A tryptophan, set between a phenylalanine and a proline on a β-strand, is the landmark of this site on sorbitol-6-phosphate 2-dehydrogenase from Enterobacteriaceae. A largely polar loop leads into the strand, and the binder is an antibody Fv that spans both.

Target sequence: MMQTWLNLAGKIIIVTGGTSGIGYAIVEELLAQGANVQVVDIHAGEHNHDYQFWPTDISCAQQVNNTVAQIIQHFGRIDGLVNNAGVNFPRLW

Starting design: VH: QVQLVQSGAEVKKPGASVKVSCKASGYTFTNLDINWVRQAPRQGLEWMGMIDPKNGNTRYAQKFKDRVTMTRDTSTSTVYMELSSLRSEDTAVYYCARELAKIPAGMDIGYWGQGTLVTVSS VL: DIVMTQTPLSLSVTPGQPASISCRSSESLLDSFGYNNLYWYLHKPGQPPQLLIYLAYYRESGVPDRFSGSGSGTDFTLKISRVEAEDVGVYYCMQSYSSTPTFGGGTKVEIK

Co-folded model of the target and the binder:
Amino acid sequence: MMQTWLNLAGKIIIVTGGTSGIGYAIVEELLAQGANVQVVDIHAGEHNHDYQFWPTDISCAQQVNNTVAQIIQHFGRIDGLVNNAGVNFPRLW
Amino acid sequence: QVQLVQSGAEVKKPGASVKVSCKASGYTFTNLDINWVRQAPRQGLEWMGMIDPKNGNTRYAQKFKDRVTMTRDTSTSTVYMELSSLRSEDTAVYYCARELAKIPAGMDIGYWGQGTLVTVSS
Amino acid sequence: DIVMTQTPLSLSVTPGQPASISCRSSESLLDSFGYNNLYWYLHKPGQPPQLLIYLAYYRESGVPDRFSGSGSGTDFTLKISRVEAEDVGVYYCMQSYSSTPTFGGGTKVEIK
């Protein structure tokens, strides 16, 4: 377990590809730090922690961008994004 | 590995009650809701209600609300469904089933226990 | 309660041939997040029901890719591209858009 000075309690963190593999390990650590974790993935996975799951085809950049927009609209903000799935997020230009 | 293991088959007389247990393992018990669904012989699936194991809050289908009680014991990671005033029509296989995940909208029903046959006969 | 109507009541399918099952809801299942709150289950005798498809389109882990879901709003379809012996059983749709989940009446799939 890594101890940090970063206060994550209550922070809204989006993790793409978070239901399996390395993504799940990241989700597990963020939850241990008290973050409000929003997971964007196509499968719910076998393990279930106290995170919210947003079913999304993570091979489709448009779907991921739409899901991220819905999460931001729902909470009014996000505090971090872990792009574990490597999805391309278009910028304003 | 997620498992939901239910108590064994029961035979009851009309007017009695039955209490079926469902022991959860392989995940944090309080993180996900447990549903109860039954299936009478040669019939479809019927949702009975659910319990949030974190706080014990329940929601019951209108048909059962006067006869069903769902409880949990967090120390044993076990939920219980009790159905009272049994009738022959209550003969069914009773399943506990966990949410697949917390999704932003409606409820899901993902992993199911093996089922408990309850037979009500005179 | 939202009424779920499945058709057909039964299918008899030659092994290796496609199968298609319809599910219609009495109300739209499309929510404000853009999800269709519809689920498909396979129930084999002697086994618990198995989740196949959640939110109309997403295959659960371990479910073969010959299963696919489609539709939106009130009309939904489960397709099996090539039916195998292990696919025999009763298929159910379920809605969870309302606070009271309800199931369709089931579609029995058999091999002929």

All structures and binding changes here are computed rather than measured, and reflect how a prediction model judges each variant's interface. Binder residues are marked HC (heavy chain) or LC (light chain), and unmarked residues belong to the target. Numbering is sequential along each chain.

At the outset, the third HC loop lies along the strand, with a backbone hydrogen bond between HC Lys102 and Phe53. LC aromatic residues gather around Trp54 and Pro55, while HC Leu32 and HC Arg98 meet Asn48 in the target's loop. Each candidate is made from, and compared with, the best design so far, called the incumbent.

## Candidate 1

Introducing HC Ala105→Phe/LC Tyr35→Trp/LC Tyr58→Met decreases predicted affinity. LC Trp35 preserves the tyrosine's contacts with Trp54 and Pro55, and HC Phe105 finds no lasting partner. LC Met58 keeps Pro55 but gives up Thr56. Nearby, LC Phe33 leaves His74, and LC Tyr54 leaves Phe53 and Pro55, suggesting that the combination loosens the light chain's fit.

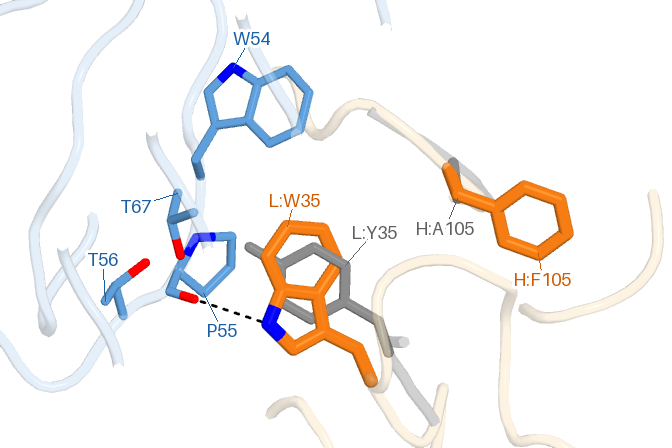
LC Tyr35→Trp and HC Ala105→Phe near Trp54 and Pro55, with old side chains gray, new ones orange and target residues blue. The close-ups each come from a single predicted structure, whose polar contacts are dashed; a bond that most other predictions lack is treated as absent in the text.

## Candidate 2

For the HC Asp52→Asn/HC Met107→Gln/LC Tyr58→Trp variant, predicted affinity holds steady. The larger ring of LC Trp58 retains Pro55 and Thr56 and extends to Ile42 and Asp57, but LC Arg59 loses its backbone hydrogen bond to His43. Neither HC position engages the target. Gain and loss may cancel, and the starting design remains the incumbent.

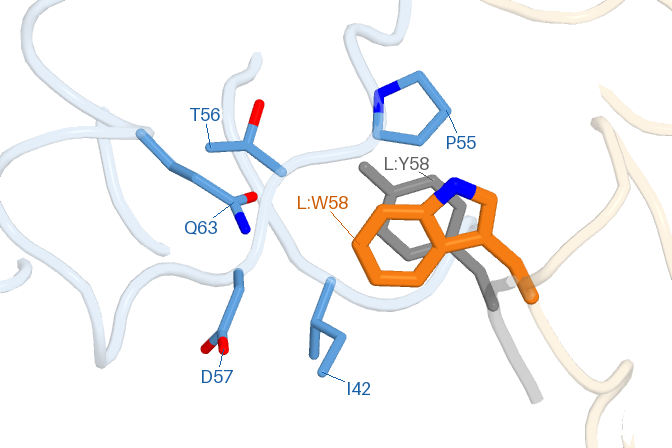
LC Tyr58→Trp beside Ile42, Pro55, Thr56 and Asp57.

## Candidate 3

The predicted effect of HC Tyr27→Gln/LC Tyr35→Asn/LC Glu60→Asp on binding is strongly detrimental, and no reliable bound arrangement emerges. In the incumbent, HC Tyr27 and LC Glu60 only graze the target, whereas LC Tyr35 covers Trp54 and Pro55 and hydrogen-bonds to the proline's backbone. Losing that ring is the likeliest cause, although it is not tested alone.

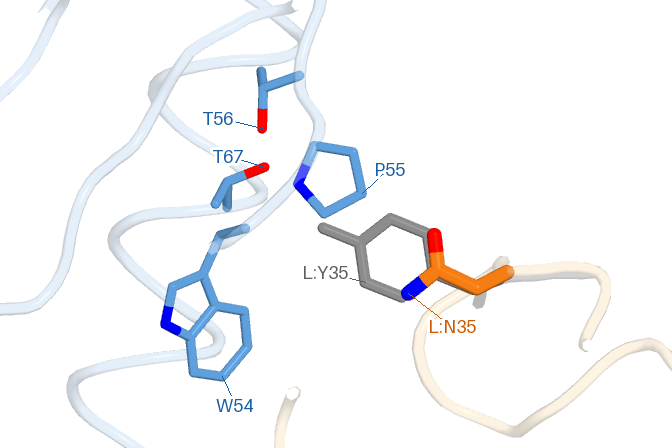
LC Tyr35→Asn with Trp54, Pro55, Thr56 and Thr67.

## Candidate 4

Introducing HC Leu32→Phe/HC Lys102→Arg/LC Phe33→Tyr leaves computed affinity essentially unchanged. HC Phe32 rests on Asn48 as the leucine does. HC Arg102 keeps the backbone bond to Phe53 and adds a salt bridge to Asp50, and LC Tyr33 adds a hydrogen bond to His74. These polar links may only repay the cost of displacing water, and the substitutions are not kept.

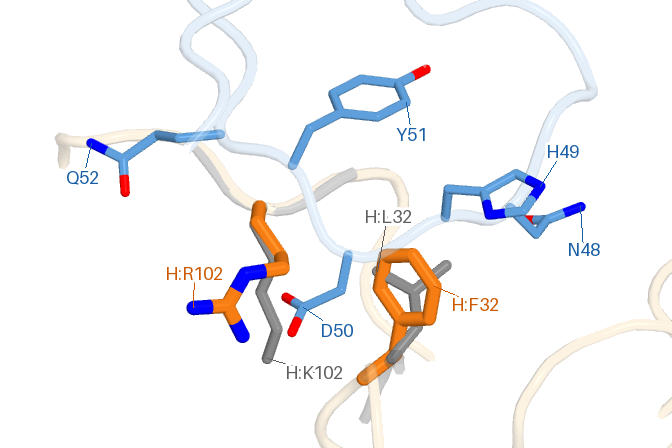
HC Lys102→Arg and HC Leu32→Phe along the target from Asn48 to Gln52.

## Candidate 5

For the HC Arg98→Gly/HC Leu100→Asp/HC Tyr111→Leu variant, modelled affinity declines. HC Gly98 has no side chain to lay against Asn48, and HC Leu111 loses the tyrosine's faint contact with Gly45 and Glu46. HC Asp100 abandons Ala44 and hydrogen-bonds to His47. The new interactions, which include a salt bridge from HC Lys102 to Asp50, apparently cannot replace the original packing.

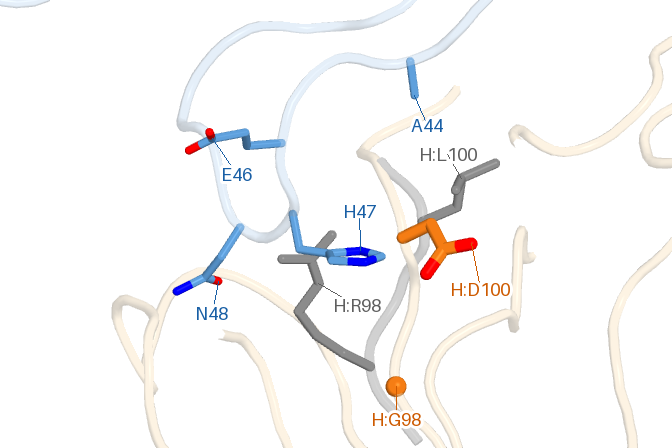
HC Leu100→Asp and HC Arg98→Gly near Ala44, Glu46, His47 and Asn48.

## Candidate 6

The computed effect of HC Ala101→Val/HC Ile103→Met/HC Gly110→Lys on binding is favorable, and this candidate becomes the incumbent. HC Val101 extends the alanine's contact with Phe53 to Tyr51, plausibly filling space beside the aromatic pair. HC Met103 sits more loosely on Pro55 than the isoleucine, and HC Lys110 just reaches Glu46.

Elsewhere, HC Arg98 gains a hydrogen bond to Asn48, while LC Arg59 loses its bond to His43 and LC Glu60 approaches the like-charged Glu46. The credit belongs to the set as a whole.

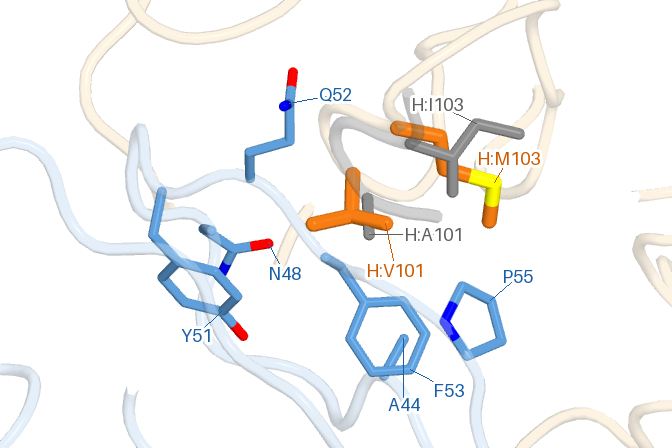
HC Ala101→Val and HC Ile103→Met with Ala44, Tyr51, Phe53 and Pro55.

## Candidate 7

Introducing LC Tyr58→Met increases predicted affinity, and the substitution is carried forward. The tyrosine lies on Pro55, whereas the methionine settles against Ile42, where a flexible nonpolar chain may fit better than a rigid ring. In candidate 1 the same methionine stays on Pro55, so its value probably depends on the surrounding residues.

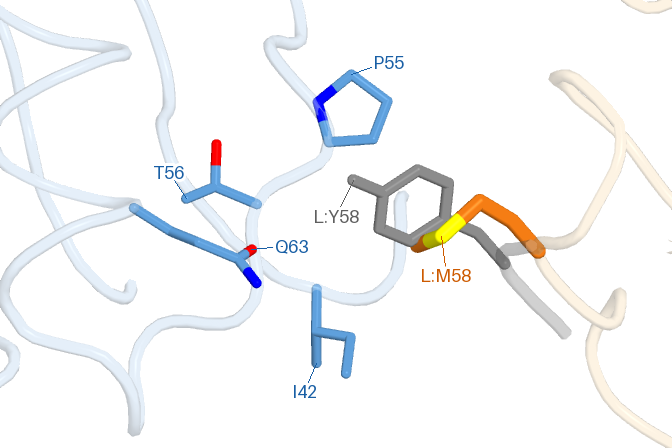
LC Tyr58→Met near Ile42, Pro55 and Thr56.

## Candidate 8

For the HC Ala105→Phe/LC Tyr35→Trp/LC Pro101→Leu variant, expected affinity stays about level, so the incumbent stands. HC Phe105 now reaches Pro55, while LC Trp35 keeps Trp54 but loses both packing and hydrogen bonding with that proline. LC Leu101 has no steady partner. One ring may simply take over from another, and added contacts from HC Leu100 and HC Tyr111 to Glu46 bring no evident net benefit.

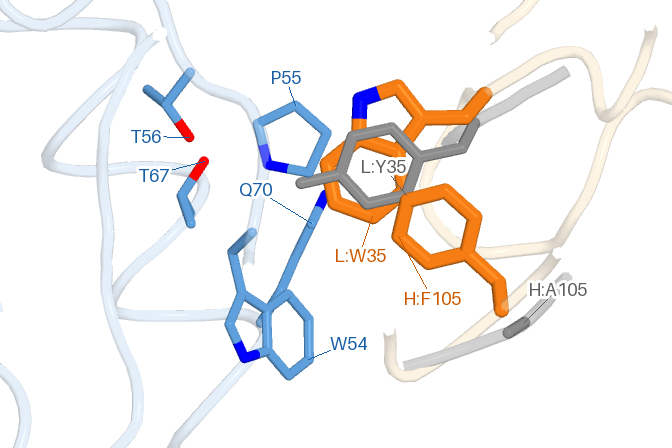
LC Tyr35→Trp and HC Ala105→Phe around Trp54 and Pro55.

## Candidate 9

The predicted effect of HC Leu100→Val on binding is severely detrimental. Valine still touches Ala44, but neighboring HC Val101 loses its own contact with that residue, and HC Asn31 loses a hydrogen bond to the Asn48 backbone. A shorter, β-branched side chain may shift how the heavy chain sits on the target's loop. Extra packing on Phe53 and Pro55 does not compensate.

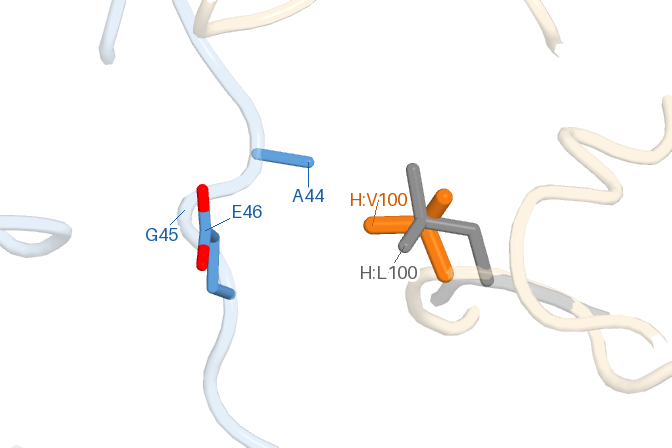
HC Leu100→Val beside Ala44, Gly45 and Glu46.

## Candidate 10

Introducing HC Leu32→Asp sharply decreases modelled affinity, and the binder can no longer be placed with confidence. The leucine provides a nonpolar surface for Asn48. Aspartate removes it and puts a negative charge near an already acidic loop, so lost packing and the cost of burying a carboxylate are both plausible causes.

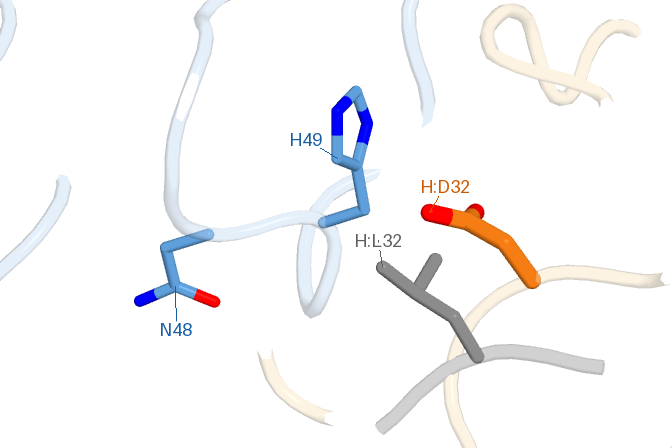
HC Leu32→Asp with Asn48 and His49.

## Candidate 11

For the HC Pro104→Leu variant, predicted affinity falls steeply. Leucine retains the proline's contacts with Gln52 and Trp54 and even reaches His74, but LC Tyr35 comes away from Trp54. Proline probably serves by restraining the loop backbone and by being compact enough to share the tryptophan with the light chain.

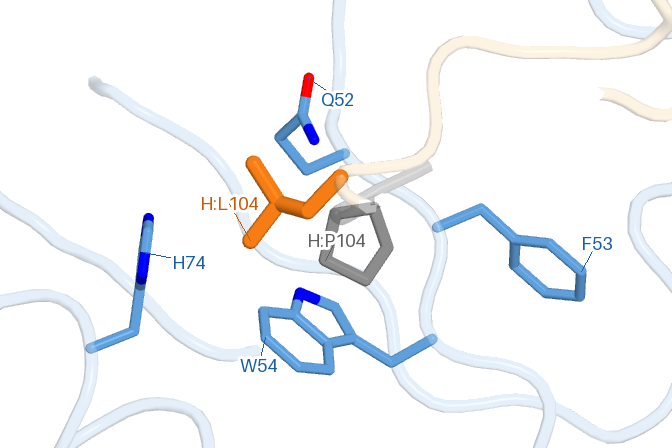
HC Pro104→Leu among Gln52, Phe53, Trp54 and His74.

## Candidate 12

The computed effect of HC Val101→Ala/HC Met107→Ile/LC Met58→Tyr on binding is detrimental. HC Ala101 keeps Phe53 but lets go of Ala44 and Tyr51, and LC Tyr58 exchanges Ile42 for Pro55 and Thr56. HC position 107 still has no stable contact. The hydrogen bond from HC Arg98 to Asn48 disappears, as does the incumbent's salt bridge from HC Lys110 to Glu46. The result is consistent with the two reversions undoing earlier gains.

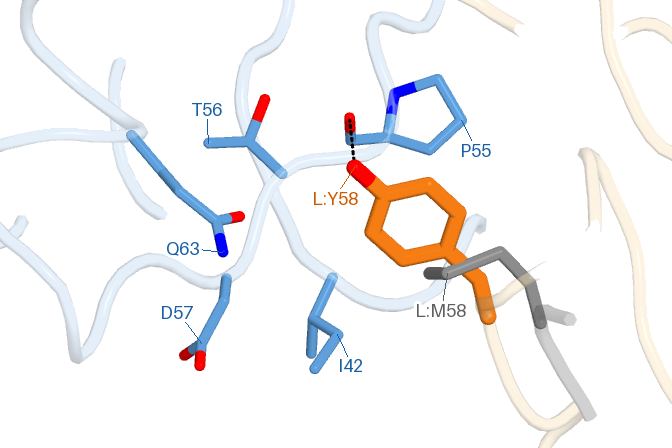
LC Met58→Tyr near Ile42, Pro55 and Thr56.

## Candidate 13

Introducing HC Arg98→His/HC Lys102→Val/HC Met103→Asn greatly decreases predicted affinity and leaves no trustworthy complex to inspect. In the incumbent, HC Arg98 bonds to Asn48, HC Lys102 lies against Asp50 while pairing with the Phe53 backbone, and HC Met103 skims the strand. Shortening all three may weaken the hold on loop and strand together.

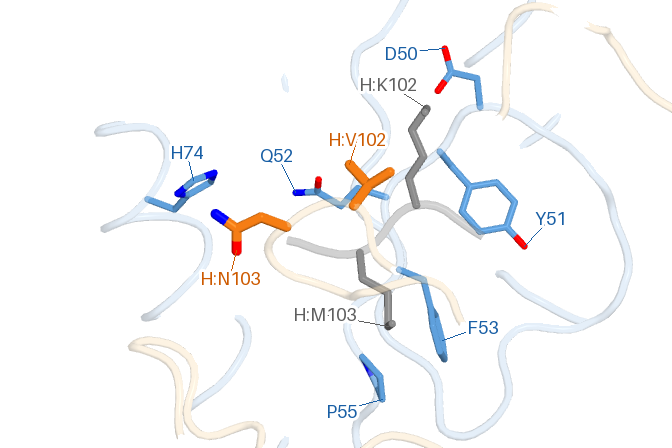
HC Lys102→Val and HC Met103→Asn, superimposed on the incumbent's pose, near Asp50, Gln52, Phe53 and Pro55.

## Candidate 14

For the HC Leu32→Ile/HC Lys102→Asn/LC Leu55→Asn variant, computed affinity drops sharply, and the binding geometry is uncertain. The substitutions alter the shape offered to Asn48, remove a positive charge beside Asp50, and replace a nonpolar partner of Pro55 with an amide. Any of these could contribute, and their effects cannot be separated.

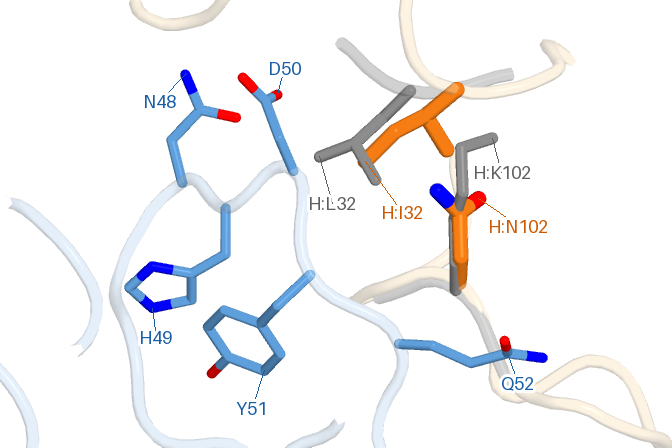
HC Lys102→Asn and HC Leu32→Ile with the target segment from Asn48 to Gln52.

## Candidate 15

The modelled effect of HC Lys110→Val/HC Tyr111→Glu/LC Leu55→Val on binding is highly unfavorable. HC Val110 forfeits the salt bridge to Glu46, and HC Glu111 loses the tyrosine's light touch on Glu46 and Asn48. LC Val55 still meets Pro55, though with a shorter side chain. A shift toward negative charge near Glu46 is a reasonable explanation, but the LC substitution may share the cost.

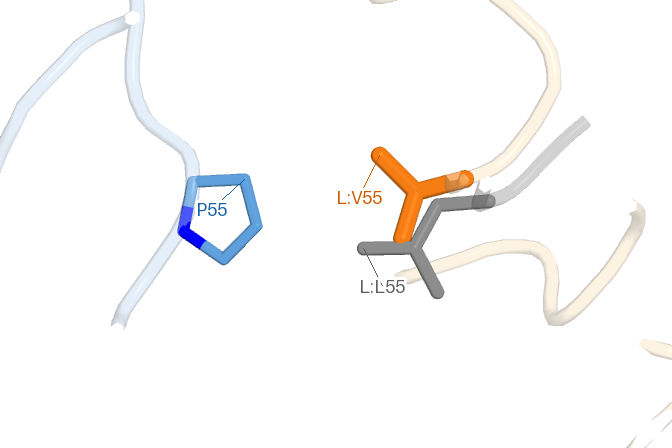
LC Leu55→Val beside Pro55.

## Candidate 16

Introducing HC Thr28→Lys/LC Asp31→Asn/LC Tyr35→Trp increases predicted affinity, giving a new incumbent. LC Trp35 covers both Trp54 and Pro55, though without the tyrosine's hydrogen bond. HC Met103 settles onto Phe53, and HC Tyr111 bonds to Glu46. Both of those gains also appear in candidate 8, so contacts explain the result only partly.

Neither HC Lys28 nor LC Asn31 touches the target steadily, but each substitution makes the binder's net charge more positive, which may suit this acidic site from a distance.

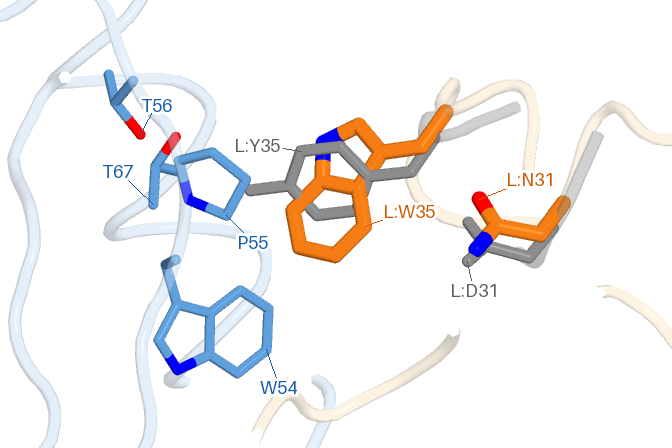
LC Tyr35→Trp and LC Asp31→Asn with Trp54, Pro55, Thr56 and Thr67.

## Candidate 17

For the HC Tyr27→Thr/HC Leu32→Phe/LC Leu55→Thr variant, predicted affinity declines steeply. HC Thr27 trades packing on Asn48 for a hydrogen bond, HC Phe32 spreads from Asn48 to His49, and LC Thr55 stays on Pro55. HC Tyr111 loses its bond to Glu46. Because HC Phe32 is tolerated in candidate 4, suspicion falls on the threonines, which offer less nonpolar surface than the residues they replace.

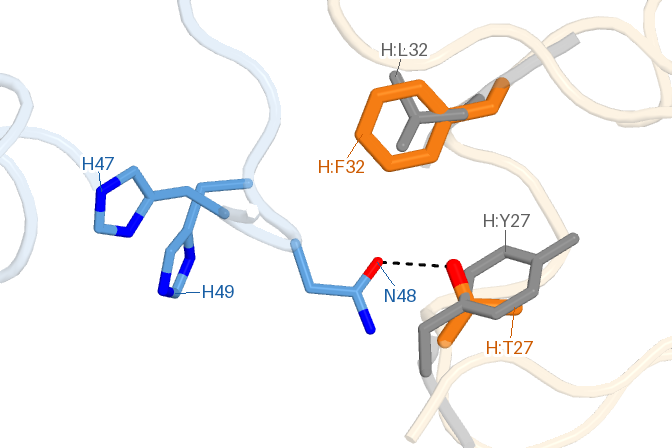
HC Leu32→Phe and HC Tyr27→Thr near His47, Asn48 and His49.

## The resulting design

Candidate 16 is the best overall, with a confidently modelled interface and far better predicted binding than the start. It carries HC Thr28→Lys/HC Ala101→Val/HC Ile103→Met/HC Gly110→Lys and LC Asp31→Asn/LC Tyr35→Trp/LC Tyr58→Met.

Final design: VH: QVQLVQSGAEVKKPGASVKVSCKASGYKFTNLDINWVRQAPRQGLEWMGMIDPKNGNTRYAQKFKDRVTMTRDTSTSTVYMELSSLRSEDTAVYYCARELVKMPAGMDIKYWGQGTLVTVSS VL: DIVMTQTPLSLSVTPGQPASISCRSSESLLNSFGWNNLYWYLHKPGQPPQLLIYLAYMRESGVPDRFSGSGSGTDFTLKISRVEAEDVGVYYCMQSYSSTPTFGGGTKVEIK

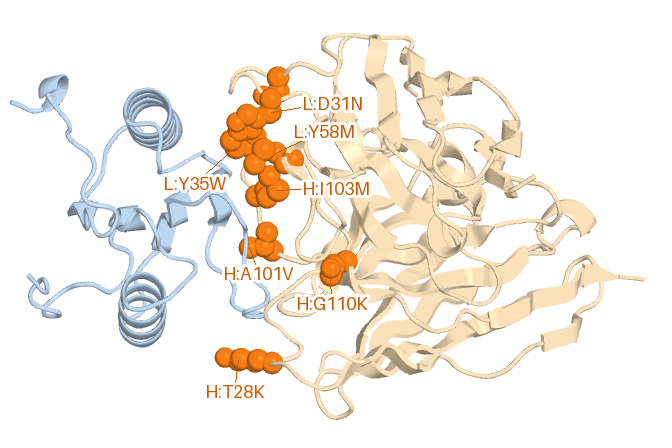
The final complex, with the target pale blue, the binder pale orange and side chains that differ from the start as orange spheres.

Along the strand, the predictions favor backbone pairing enclosed by well-fitted nonpolar side chains. HC Lys102 bonds to the Phe53 backbone, HC Val101 fits against Ala44, Tyr51 and Phe53, and HC Pro104 shares Trp54 with aromatic rings at LC positions 33 and 35. LC Met58 reaches Ile42, and LC Leu55 rests on Pro55. Every candidate that replaces this leucine fares much worse, though always with other substitutions present.

At the loop, the predictions favor leucine at HC position 100 against Ala44, and a sizeable nonpolar residue at HC position 32, which surrounds Asn48 together with HC Tyr27 and HC Arg98. The acidic residues take positive partners, with HC Lys110 at Glu46 and HC Lys54 at Asp50.

The clearest things to avoid, each tested alone, are valine at HC position 100, aspartate at HC position 32 and leucine in place of HC Pro104. Combined substitutions also argue against shortening HC Arg98, removing the ring at LC position 35 or adding negative charge near Glu46. Throughout, the predictions give little reward for new contacts that come at the expense of established packing.